# Nanobody replacements against an Arm DNA-binding domain

A leucine projecting from a loop was the landmark of this site, with several nanobody side chains gathered around it. It belonged to the target, an Arm DNA-binding domain-containing protein from Gammaproteobacteria, possibly represented here by a single domain. All structures and binding effects below were computed, not measured in a laboratory.

Target sequence: MPRLAIPLSDLKCRTAKPRDRAYKLFDGGGMYLYVAPSGSKTWRLRYFKLNGKEGTLIIGKYPIVSLAVARTKRDEAKALLLDNLDPMEEKQKAKIAAQRASLLFETVA

Starting nanobody: QVQLQESGGGLVQAGGSLRLSCAASGSISDLYFMTWYRQAPGKQREWVATMNSRGRTAYASSVEGRFTLSRDNAKNTVYLQMNSLKPEDTAVYYCNLKQDGVQYWGQGTQVTVSS

Structure prediction before any mutation:
């Protein structure tokens, strides 16, 4: 049943079993749980950009990143897209800035 | 579901103008991208212009300054004003809506620019 956007439950995410090929469980808004044959489960967001191109944001691994947290990060990515910012580039900028700030606040022994 | 209806194509002399319309019906998300593509015979489809749900626009370099997007929110319709048309602009123009990780396509409208 392609494209029916019935929101996920935590039970559905937790009990999803690996298959011979990777598959997607859609939550809505372009977000899905990617279930690899290994059994790894990763939150991903397919998004579009103003220049006619698309991207895929990897939000994080389930269950470390819960369904509720994944939804929050999806909504944050959508707010960036409304302002014509690429969520993947913004995530990388924030990661670099955090690394530099941590280095500055760590006193060199 | 979303359905798209293009209109406004036709034959025009070089230097002339046309206005294309794309009317959307159905369930429209609060974050969407309304996009025009075009495809000339024997060529791959190319991106022309996009407007997002906040009205921000971007244009391909080949049309920037000549083509302008606008929107009528009451009619869920996006317009492509095409000025200073060239024979190179001859193509089938397709309306496209991107939302929630999926795309919807119109049937296309022919634009022919004669010299």
């Amino acid at each position: 049943m392609p494209r029916l956007a019935i929101p996920l439950s935590d039970l559905k995410c937790r009990t999803a079993k690996p298959r011979d090929r990777a598959y997607k469980l859609f939550d809505g808004g372009g977000m899905y749980l990617y279930v690899a044959p290994s059994g790894s489960k990763t939150w991903r967001l397919r998004y579009f950009k103003l220049n006619g191109k698309e991207g895929t944001l990897i939000i994080g691994k389930y269950p470390i990143v819960s369904l509720a947290v994944a939804r929050t990060k999806r909504d944050e990515a959508k707010a960036l897209l409304l302002d014509n910012l690429d969520p993947m580039e913004e995530k990388q900028k924030a990661k670099i800035a955090a690394q530099r700030a941590s280095l500055l606040f760590e006193t060199v022994a | 579901q979303v359905q798209l209806q293009e209109s406004g194509g036709g034959l025009v002399q070089a230097g002339g103008s046309l206005r294309l319309s794309c009317a959307a019906s159905g369930s429209i998300s609060d974050l969407y991208f309304m996009t025009w593509y075009r495809q000339a015979p024997g060529k791959q489809r190319e991106w022309v212009a996009t407007m997002n749900s906040r009205g921000r626009t971007a244009y391909a370099s080949s049309v920037e300054g000549r083509f302008t997007l606008s929107r009528d929110n009451a009619k869920n319709t996006v317009y492509l004003q095409m000025n200073s048309l060239k024979p190179e602009d001859t193509a089938v123009y397709y309306c496209n809506l991107k939302q929630d990780g999926v795309q919807y396509w119109g049937q296309g409208t022919q634009v022919t620019v004669s010299s």

Numbering runs sequentially along each chain, with no antibody scheme applied.

That leucine, target Leu50, was initially contacted by binder Phe33, Thr50, Asn52 and Ala58. Beside it, a target strand presented Phe48 to the binder's Phe33 and CDR3 loop. A target helix offered Lys78, Leu81, Leu82 and Asp83 to side chains from all three CDRs. Each round was built on and compared with the template, the best design up to that point.

## Round 1: R56K, Q99N and Q103W

Where R56K, Q99N and Q103W were made together, predicted affinity fell sharply. No reliable complex emerged. In the template, CDR2's Arg56 formed a salt bridge with target Asp83 and a hydrogen bond to the backbone of target Leu82. In CDR3, Gln103 rested against target Phe48, which Gln99 only grazed. Lysine offers fewer hydrogen-bonding options than arginine, and tryptophan needs much more room than glutamine, but no single replacement could be blamed.

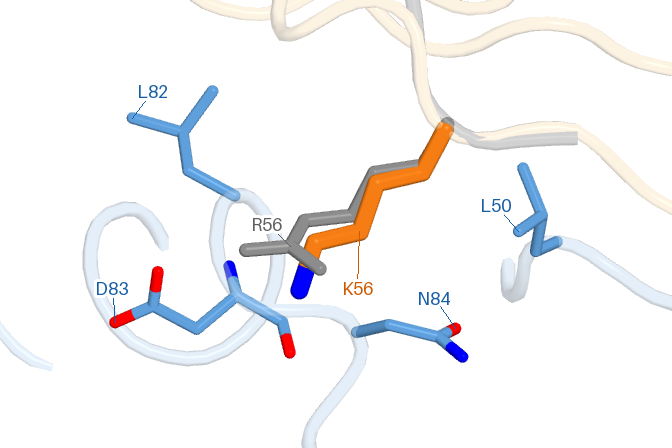
R56K is shown near target Leu50, Leu82, Asp83 and Asn84, with the old side chain gray, the new one orange and target residues blue. The close-ups each come from a single predicted structure, whose polar contacts are dashed; the text counts only contacts that most of the models share.

## Round 2: D100T

With D100T, the modelled association seemed to deteriorate severely. Binder Asp100, in CDR3, had lain against target Gly29, shared a backbone hydrogen bond with Gly30 and formed a salt bridge with Lys78. The threonine variant could not be placed with confidence. Losing the charge and adding a branch next to the backbone may both have hurt so close to the target's glycine loop.

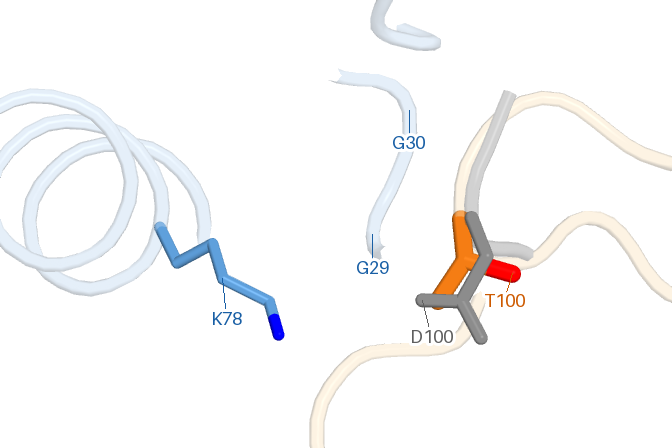
D100T is shown with target Gly29, Gly30 and Lys78.

## Round 3: M51L, R54L and G101F

My guess from the modelling was that M51L, R54L and G101F together greatly weakened binding. The binding geometry became uncertain. In CDR2, Met51 had been peripheral, while Arg54 had contacted target Leu82 and paired with Asp83. The backbone of CDR3's Gly101 had hydrogen-bonded to target Arg46. Removing a charge or putting a ring on a flexible glycine position could each have contributed.

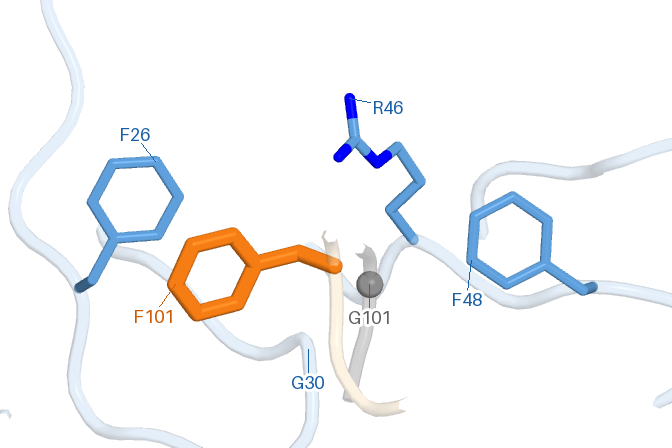
G101F is shown with target Phe26, Gly30, Arg46 and Phe48.

## Round 4: Q99Y

The Q99Y mutant was classified by the prediction as affinity-reducing. Both glutamine and tyrosine at this CDR3 position merely brushed target Phe48. The ring found no new partner, and the contacts did not explain the decline.

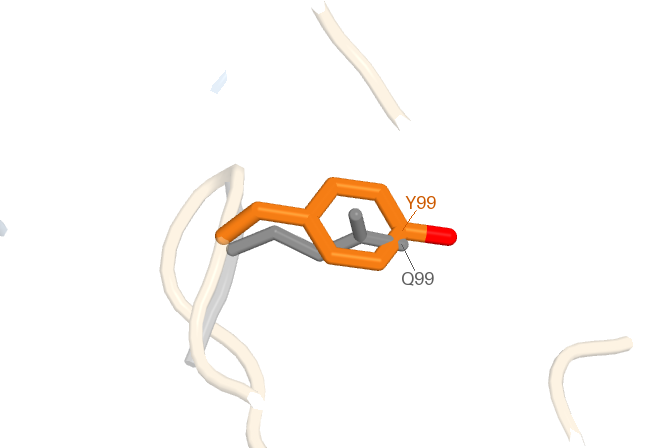
Q99Y is shown with no target residue near enough to be drawn.

## Round 5: V102M

Variant V102M had higher predicted affinity than the template and took its place. CDR3's Val102 had only skimmed target Phe48, whereas methionine also reached lightly to target Arg3. A longer, flexible side chain may have suited this edge of the interface, though such faint contact was a thin explanation.

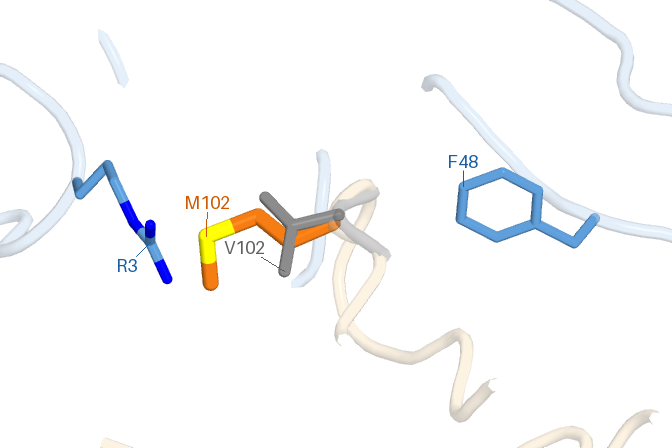
V102M is shown with target Arg3 and Phe48.

## Round 6: T50S

Where T50S was made, predicted affinity climbed, and the replacement was carried forward alongside Met102. Like threonine, serine at this CDR2 position touched target Leu50 and hydrogen-bonded to its backbone. Binder Asn52 drew back from that leucine. Dropping a methyl group while keeping the hydroxyl plausibly eased a tight fit against the target loop.

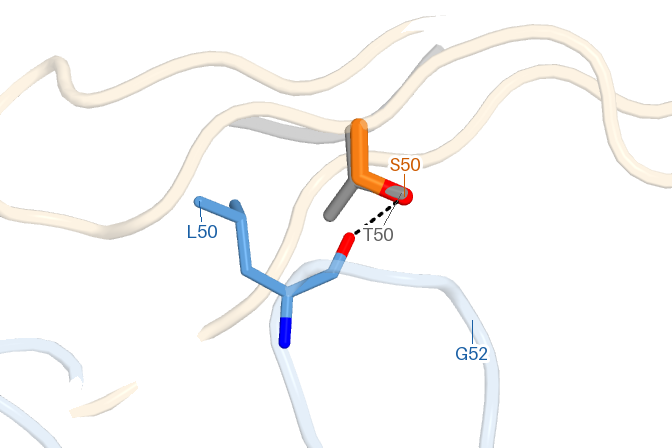
T50S is shown with target Leu50 and Gly52.

## Round 7: L31F, R54S and T57Y

With L31F, R54S and T57Y, the computed association seemed to deteriorate badly. No trustworthy arrangement was found. CDR1's Leu31 had nestled against Lys78, Leu81 and Leu82 of the target helix, where a rigid ring might not fit. In CDR2, serine could not reproduce Arg54's salt bridge to target Asp83, and Thr57 had been only marginally involved. Their separate effects remained unknown.

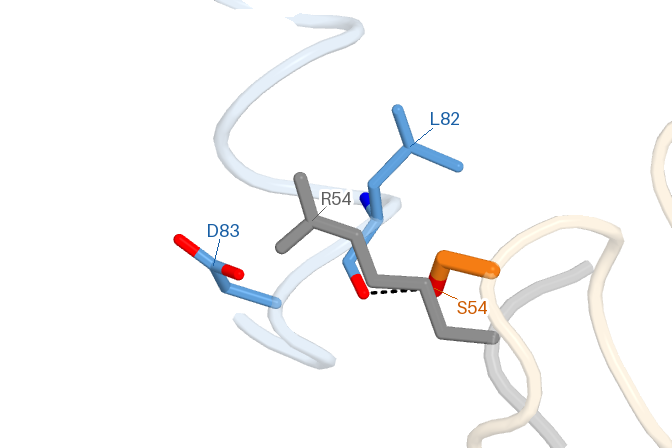
R54S is shown with target Leu82 and Asp83.

## Round 8: L31Q, F33M and M51E

My reading of the prediction was that L31Q, F33M and M51E weakened binding substantially. In CDR1, Gln31 kept contact with target Lys78 and Leu82 but lost Leu81. Met33 covered target Phe48, Lys49 and Leu50 as phenylalanine had, and CDR2's Glu51 stayed peripheral. Binder Asn52 returned to target Leu50, and Arg56, by now loose in the template, touched target Asp83 again. A polar amide against helical leucines was one possible cost, as was a charge at binder position 51, which usually faces the nanobody core.

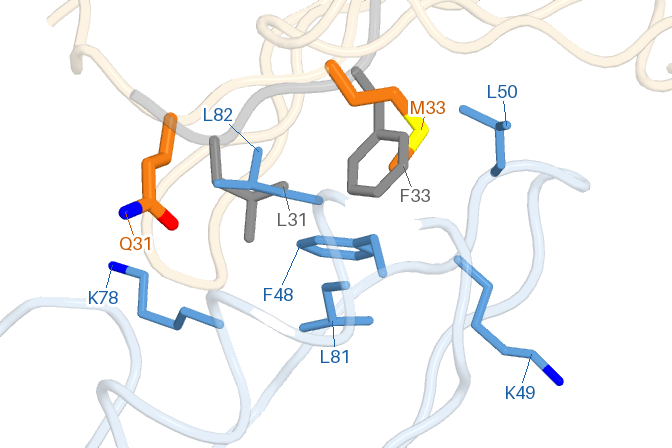
F33M and L31Q are shown with target Phe48, Lys49, Leu50, Lys78, Leu81 and Leu82.

## Round 9: D100Q

The D100Q mutant fell in the affinity-reducing class of predictions. Glutamine preserved the contact with target Gly29 and the backbone hydrogen bond to Gly30, but lost the salt bridge to Lys78. Binder Asp30 paired with that lysine instead, apparently without making up the difference. Together with D100T, this suggested that the negative charge mattered at this particular CDR3 position.

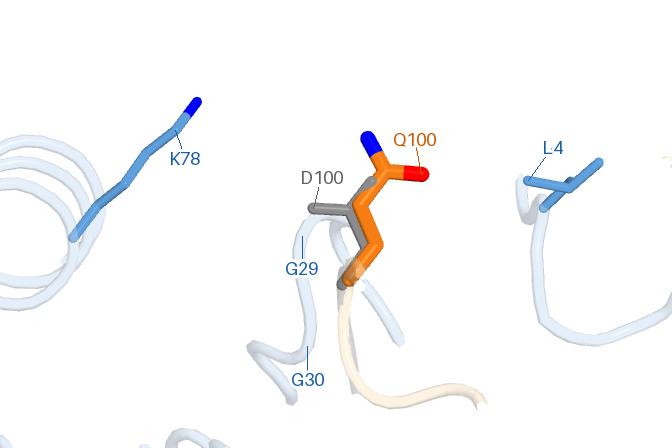
D100Q is shown with target Leu4, Gly29, Gly30 and Lys78.

## Round 10: K98R

Variant K98R had lower predicted affinity than the template. Arginine kept this CDR3 position against target Phe48 and added a hydrogen bond to the backbone of target Gly52, while binder Arg56 touched target Asp83. The added contacts did not account for a loss. Perhaps the broad guanidinium group fitted less comfortably than lysine's slim chain.

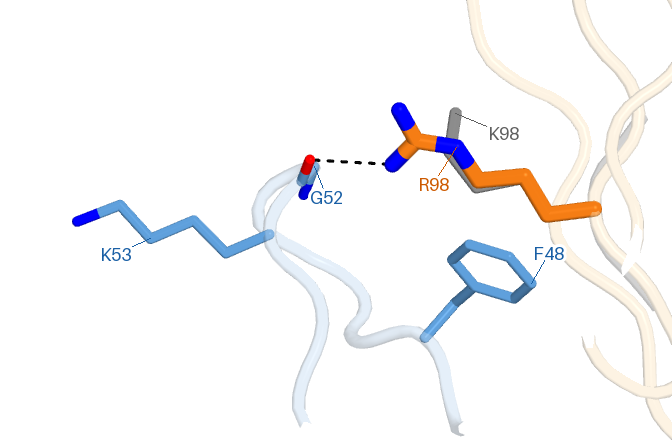
K98R is shown with target Phe48, Gly52 and Lys53.

## Round 11: R54Q, A58E and D100L

Where R54Q, A58E and D100L were combined, predicted affinity dropped steeply. In CDR2, Gln54 traded the salt bridge with target Asp83 for a hydrogen bond to the Leu82 backbone, and Glu58 extended alanine's contact with target Leu50 to Asn51. Leu100 touched target Gly29, Tyr47 and Lys78 but lost aspartate's salt bridge and its backbone bond to Gly30. Binder Gly101 also let go of target Arg46.

New links from binder Asp30 to target Lys78 and from binder Asn52 to target Asn84 evidently did not compensate. Disruption of CDR3 fitted the earlier Asp100 results, although it was not isolated here.

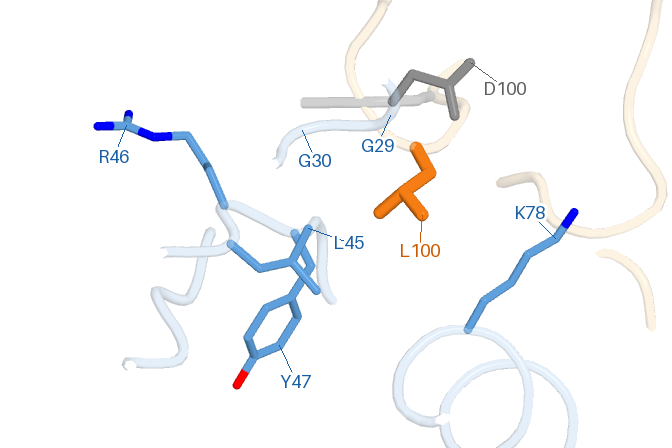
D100L is shown with target Gly29, Gly30, Leu45, Arg46, Tyr47 and Lys78.

## Round 12: S29T, S50R and R54K

With S29T, S50R and R54K, the predicted association seemed to deteriorate drastically. The model settled on no dependable complex. CDR1's Ser29 had hardly reached target Lys78, and lysine retained the charge with which Arg54 had engaged target Asp83. S50R was the largest chemical change, putting a long cation where a small hydroxyl had met the backbone of target Leu50. Crowding there was a reasonable but unproven suspicion.

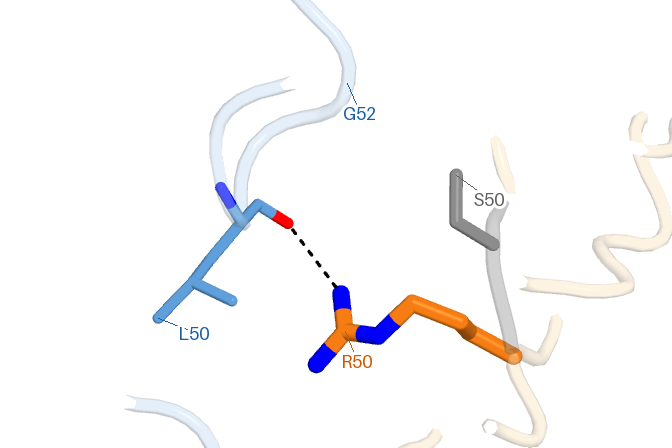
S50R is shown with target Leu50 and Gly52.

## Round 13: K98Y

My guess, given the computed result, was that K98Y weakened binding greatly. Lysine had lain against target Phe48, while tyrosine also reached Tyr47 and hydrogen-bonded to Glu54. Binder Met102 gained contact with target Pro2, but Gly101 lost its bond to target Arg46 and Gln103 left target Phe48. The ring appeared to win its contacts by displacing the rest of CDR3. As with arginine, extra bulk may have been the difficulty.

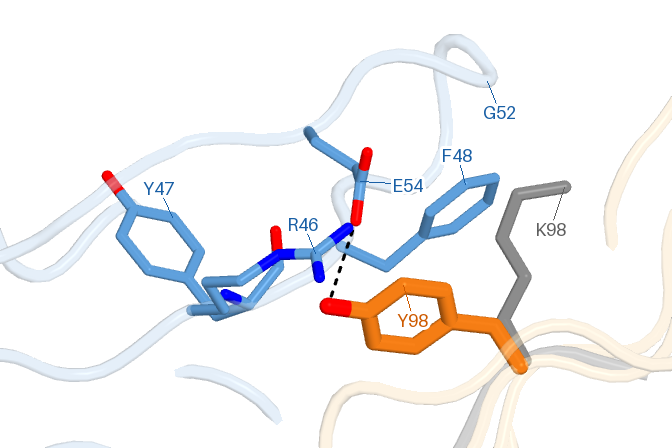
K98Y is shown with target Arg46, Tyr47, Phe48, Gly52 and Glu54.

## Round 14: F33M

The F33M mutant was classed as affinity-reducing by the calculation. Methionine still met target Phe48, Lys49 and Leu50, but neighbouring binder Leu31 lost target Leu81. Binder Tyr37 gained a hydrogen bond to the backbone of target Gly52, and binder Asn52 and Arg56 touched target Leu50 and Asp83, respectively. A flat aromatic ring probably supported this central patch better than a flexible chain did.

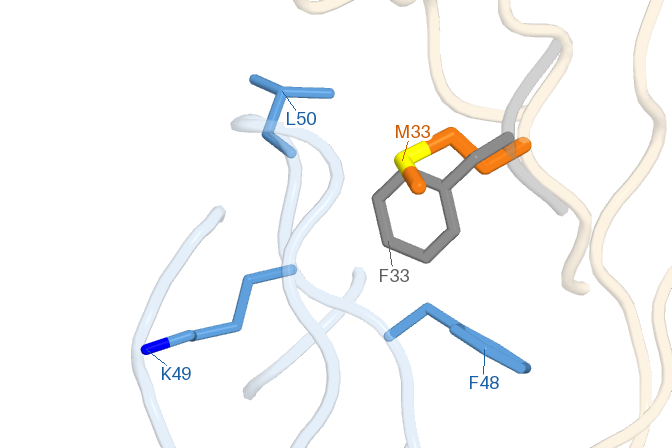
F33M is shown with target Phe48, Lys49 and Leu50.

## Round 15: L31M

Variant L31M had far lower predicted affinity than the template. Methionine reached the same target residues as leucine, Lys78, Leu81 and Leu82, and binder Arg56 gained contact with target Asp83. Nothing in those contacts explained so large a loss. Leucine's compact, branched shape may matter here, which would also fit the combinations containing L31F and L31Q.

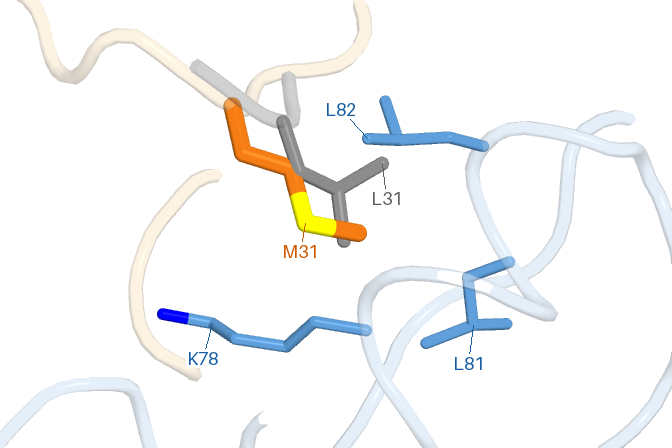
L31M is shown with target Lys78, Leu81 and Leu82.

## Round 16: S29Y, S53K and K98E

Where S29Y, S53K and K98E were made, predicted affinity plunged. The nanobody could no longer be positioned reliably. Ser29 in CDR1 and Ser53 in CDR2 had sat at the fringe, near target Lys78 and Leu82, respectively. Both became much larger, while the charge was reversed at CDR3's Lys98, beside target Phe48. The earlier sensitivity of Lys98 made it a suspect without clearing the others.

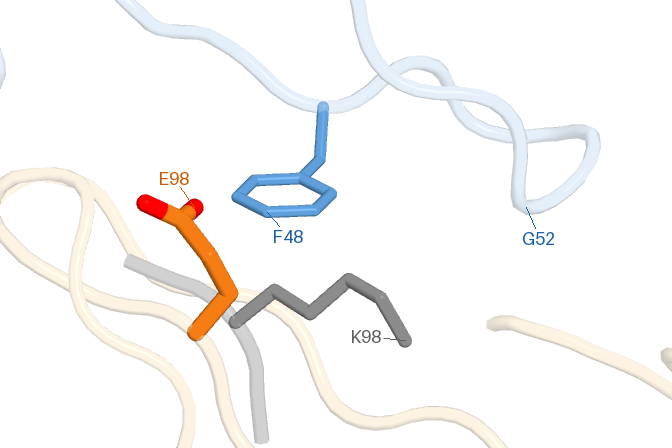
K98E is shown with target Phe48 and Gly52.

## Round 17: S50L

With S50L, the modelled association seemed to deteriorate markedly. No credible complex was obtained. Leucine removed the hydroxyl that had bonded to the backbone of target Leu50 and added bulk. Across serine, threonine, leucine and the combination containing arginine, the likeliest reading was that this binder position needed a small hydrogen-bonding group, despite its hydrophobic neighbour.

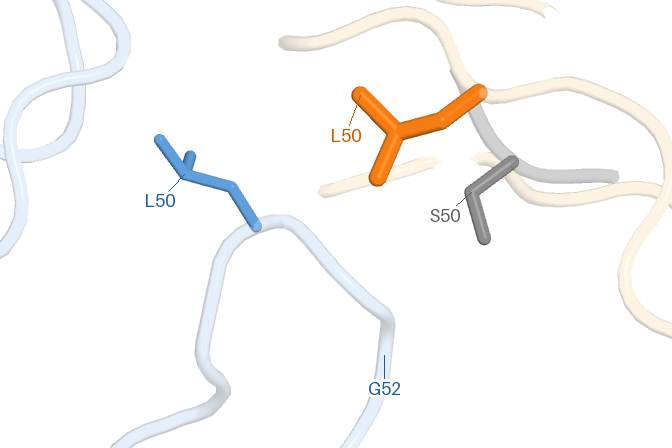
S50L is shown with target Leu50 and Gly52.

## Round 18: F33Y, N52Q and R56Y

My reading of the model was that F33Y, N52Q and R56Y together strengthened binding, and this variant became the template. Tyr33 kept the ring's contacts with target Phe48, Lys49 and Leu50 and added a hydrogen bond to the Phe48 backbone. In CDR2, Asn52 had only grazed the target, whereas the longer Gln52 hydrogen-bonded to the backbone of target Leu81 and Leu82. Arg56 had been loosely placed, and Tyr56 settled against target Leu50, Asp83 and Asn84.

Carbonyls near the end of a helix often lack partners, which could explain why glutamine suited this spot. The gain could be credited only to the replacements as a group.

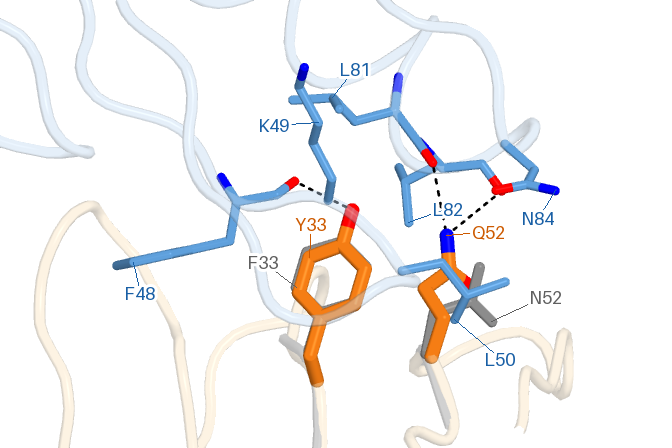
F33Y and N52Q are shown with target Phe48, Lys49, Leu50, Leu81, Leu82 and Asn84.

## Round 19: R54K

The R54K mutant was classified as roughly affinity-neutral in the prediction, and the template kept arginine. Lysine stayed against target Leu82 but lost the salt bridge to Asp83. That bridge therefore seemed dispensable in this template. The result also hinted that R54K was not the main problem in round 12, although the surrounding residues had changed since.

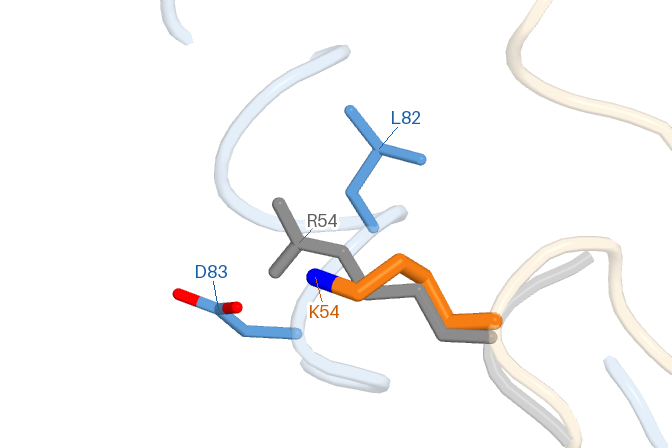
R54K is shown with target Leu82 and Asp83.

## The resulting design

The best design was the round 18 template, carrying F33Y, T50S, N52Q, R56Y and V102M. Its predicted binding was far better than that of the starting nanobody, and its interface was modelled with confidence.

Final nanobody: QVQLQESGGGLVQAGGSLRLSCAASGSISDLYYMTWYRQAPGKQREWVASMQSRGYTAYASSVEGRFTLSRDNAKNTVYLQMNSLKPEDTAVYYCNLKQDGMQYWGQGTQVTVSS

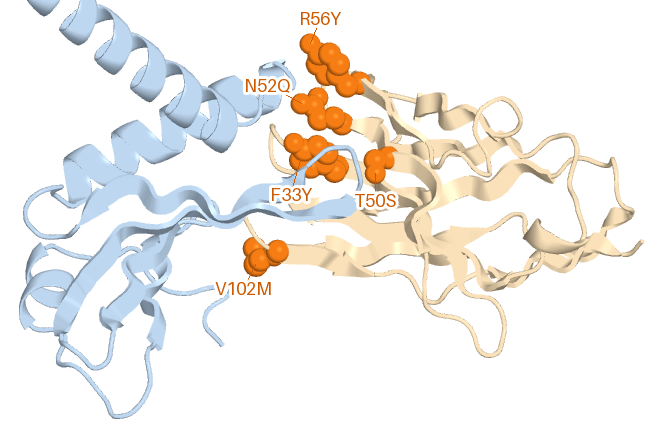
The whole final complex is shown with the target pale blue, the binder pale orange and the side chains that differ from the start as orange spheres.

## What the predictions favored for this target

Around target Phe48 and Leu50, the predictions favored an aromatic ring at binder position 33 and a small hydroxyl at position 50, with serine preferred. Binder Tyr56 and Ala58 completed the cover over target Leu50, while framework Tyr37 and Trp47 met the adjoining loop. Against the target helix, they favored leucine at binder position 31. Gln52 bonded to the helix backbone, though its benefit was seen only together with Tyr33 and Tyr56. Binder position 54 accepted either arginine or lysine.

In CDR3, the favored arrangement had Lys98 against target Phe48, Asp100 paired with target Lys78, backbone bonds from Asp100 and Gly101 to the target, and methionine at position 102.

The predictions argued against bulk at binder positions 50, 98 and 99, neutral residues at 100, and methionine at 31 or 33. Extra contacts alone were a poor guide, since several variants gained them and still lost predicted affinity.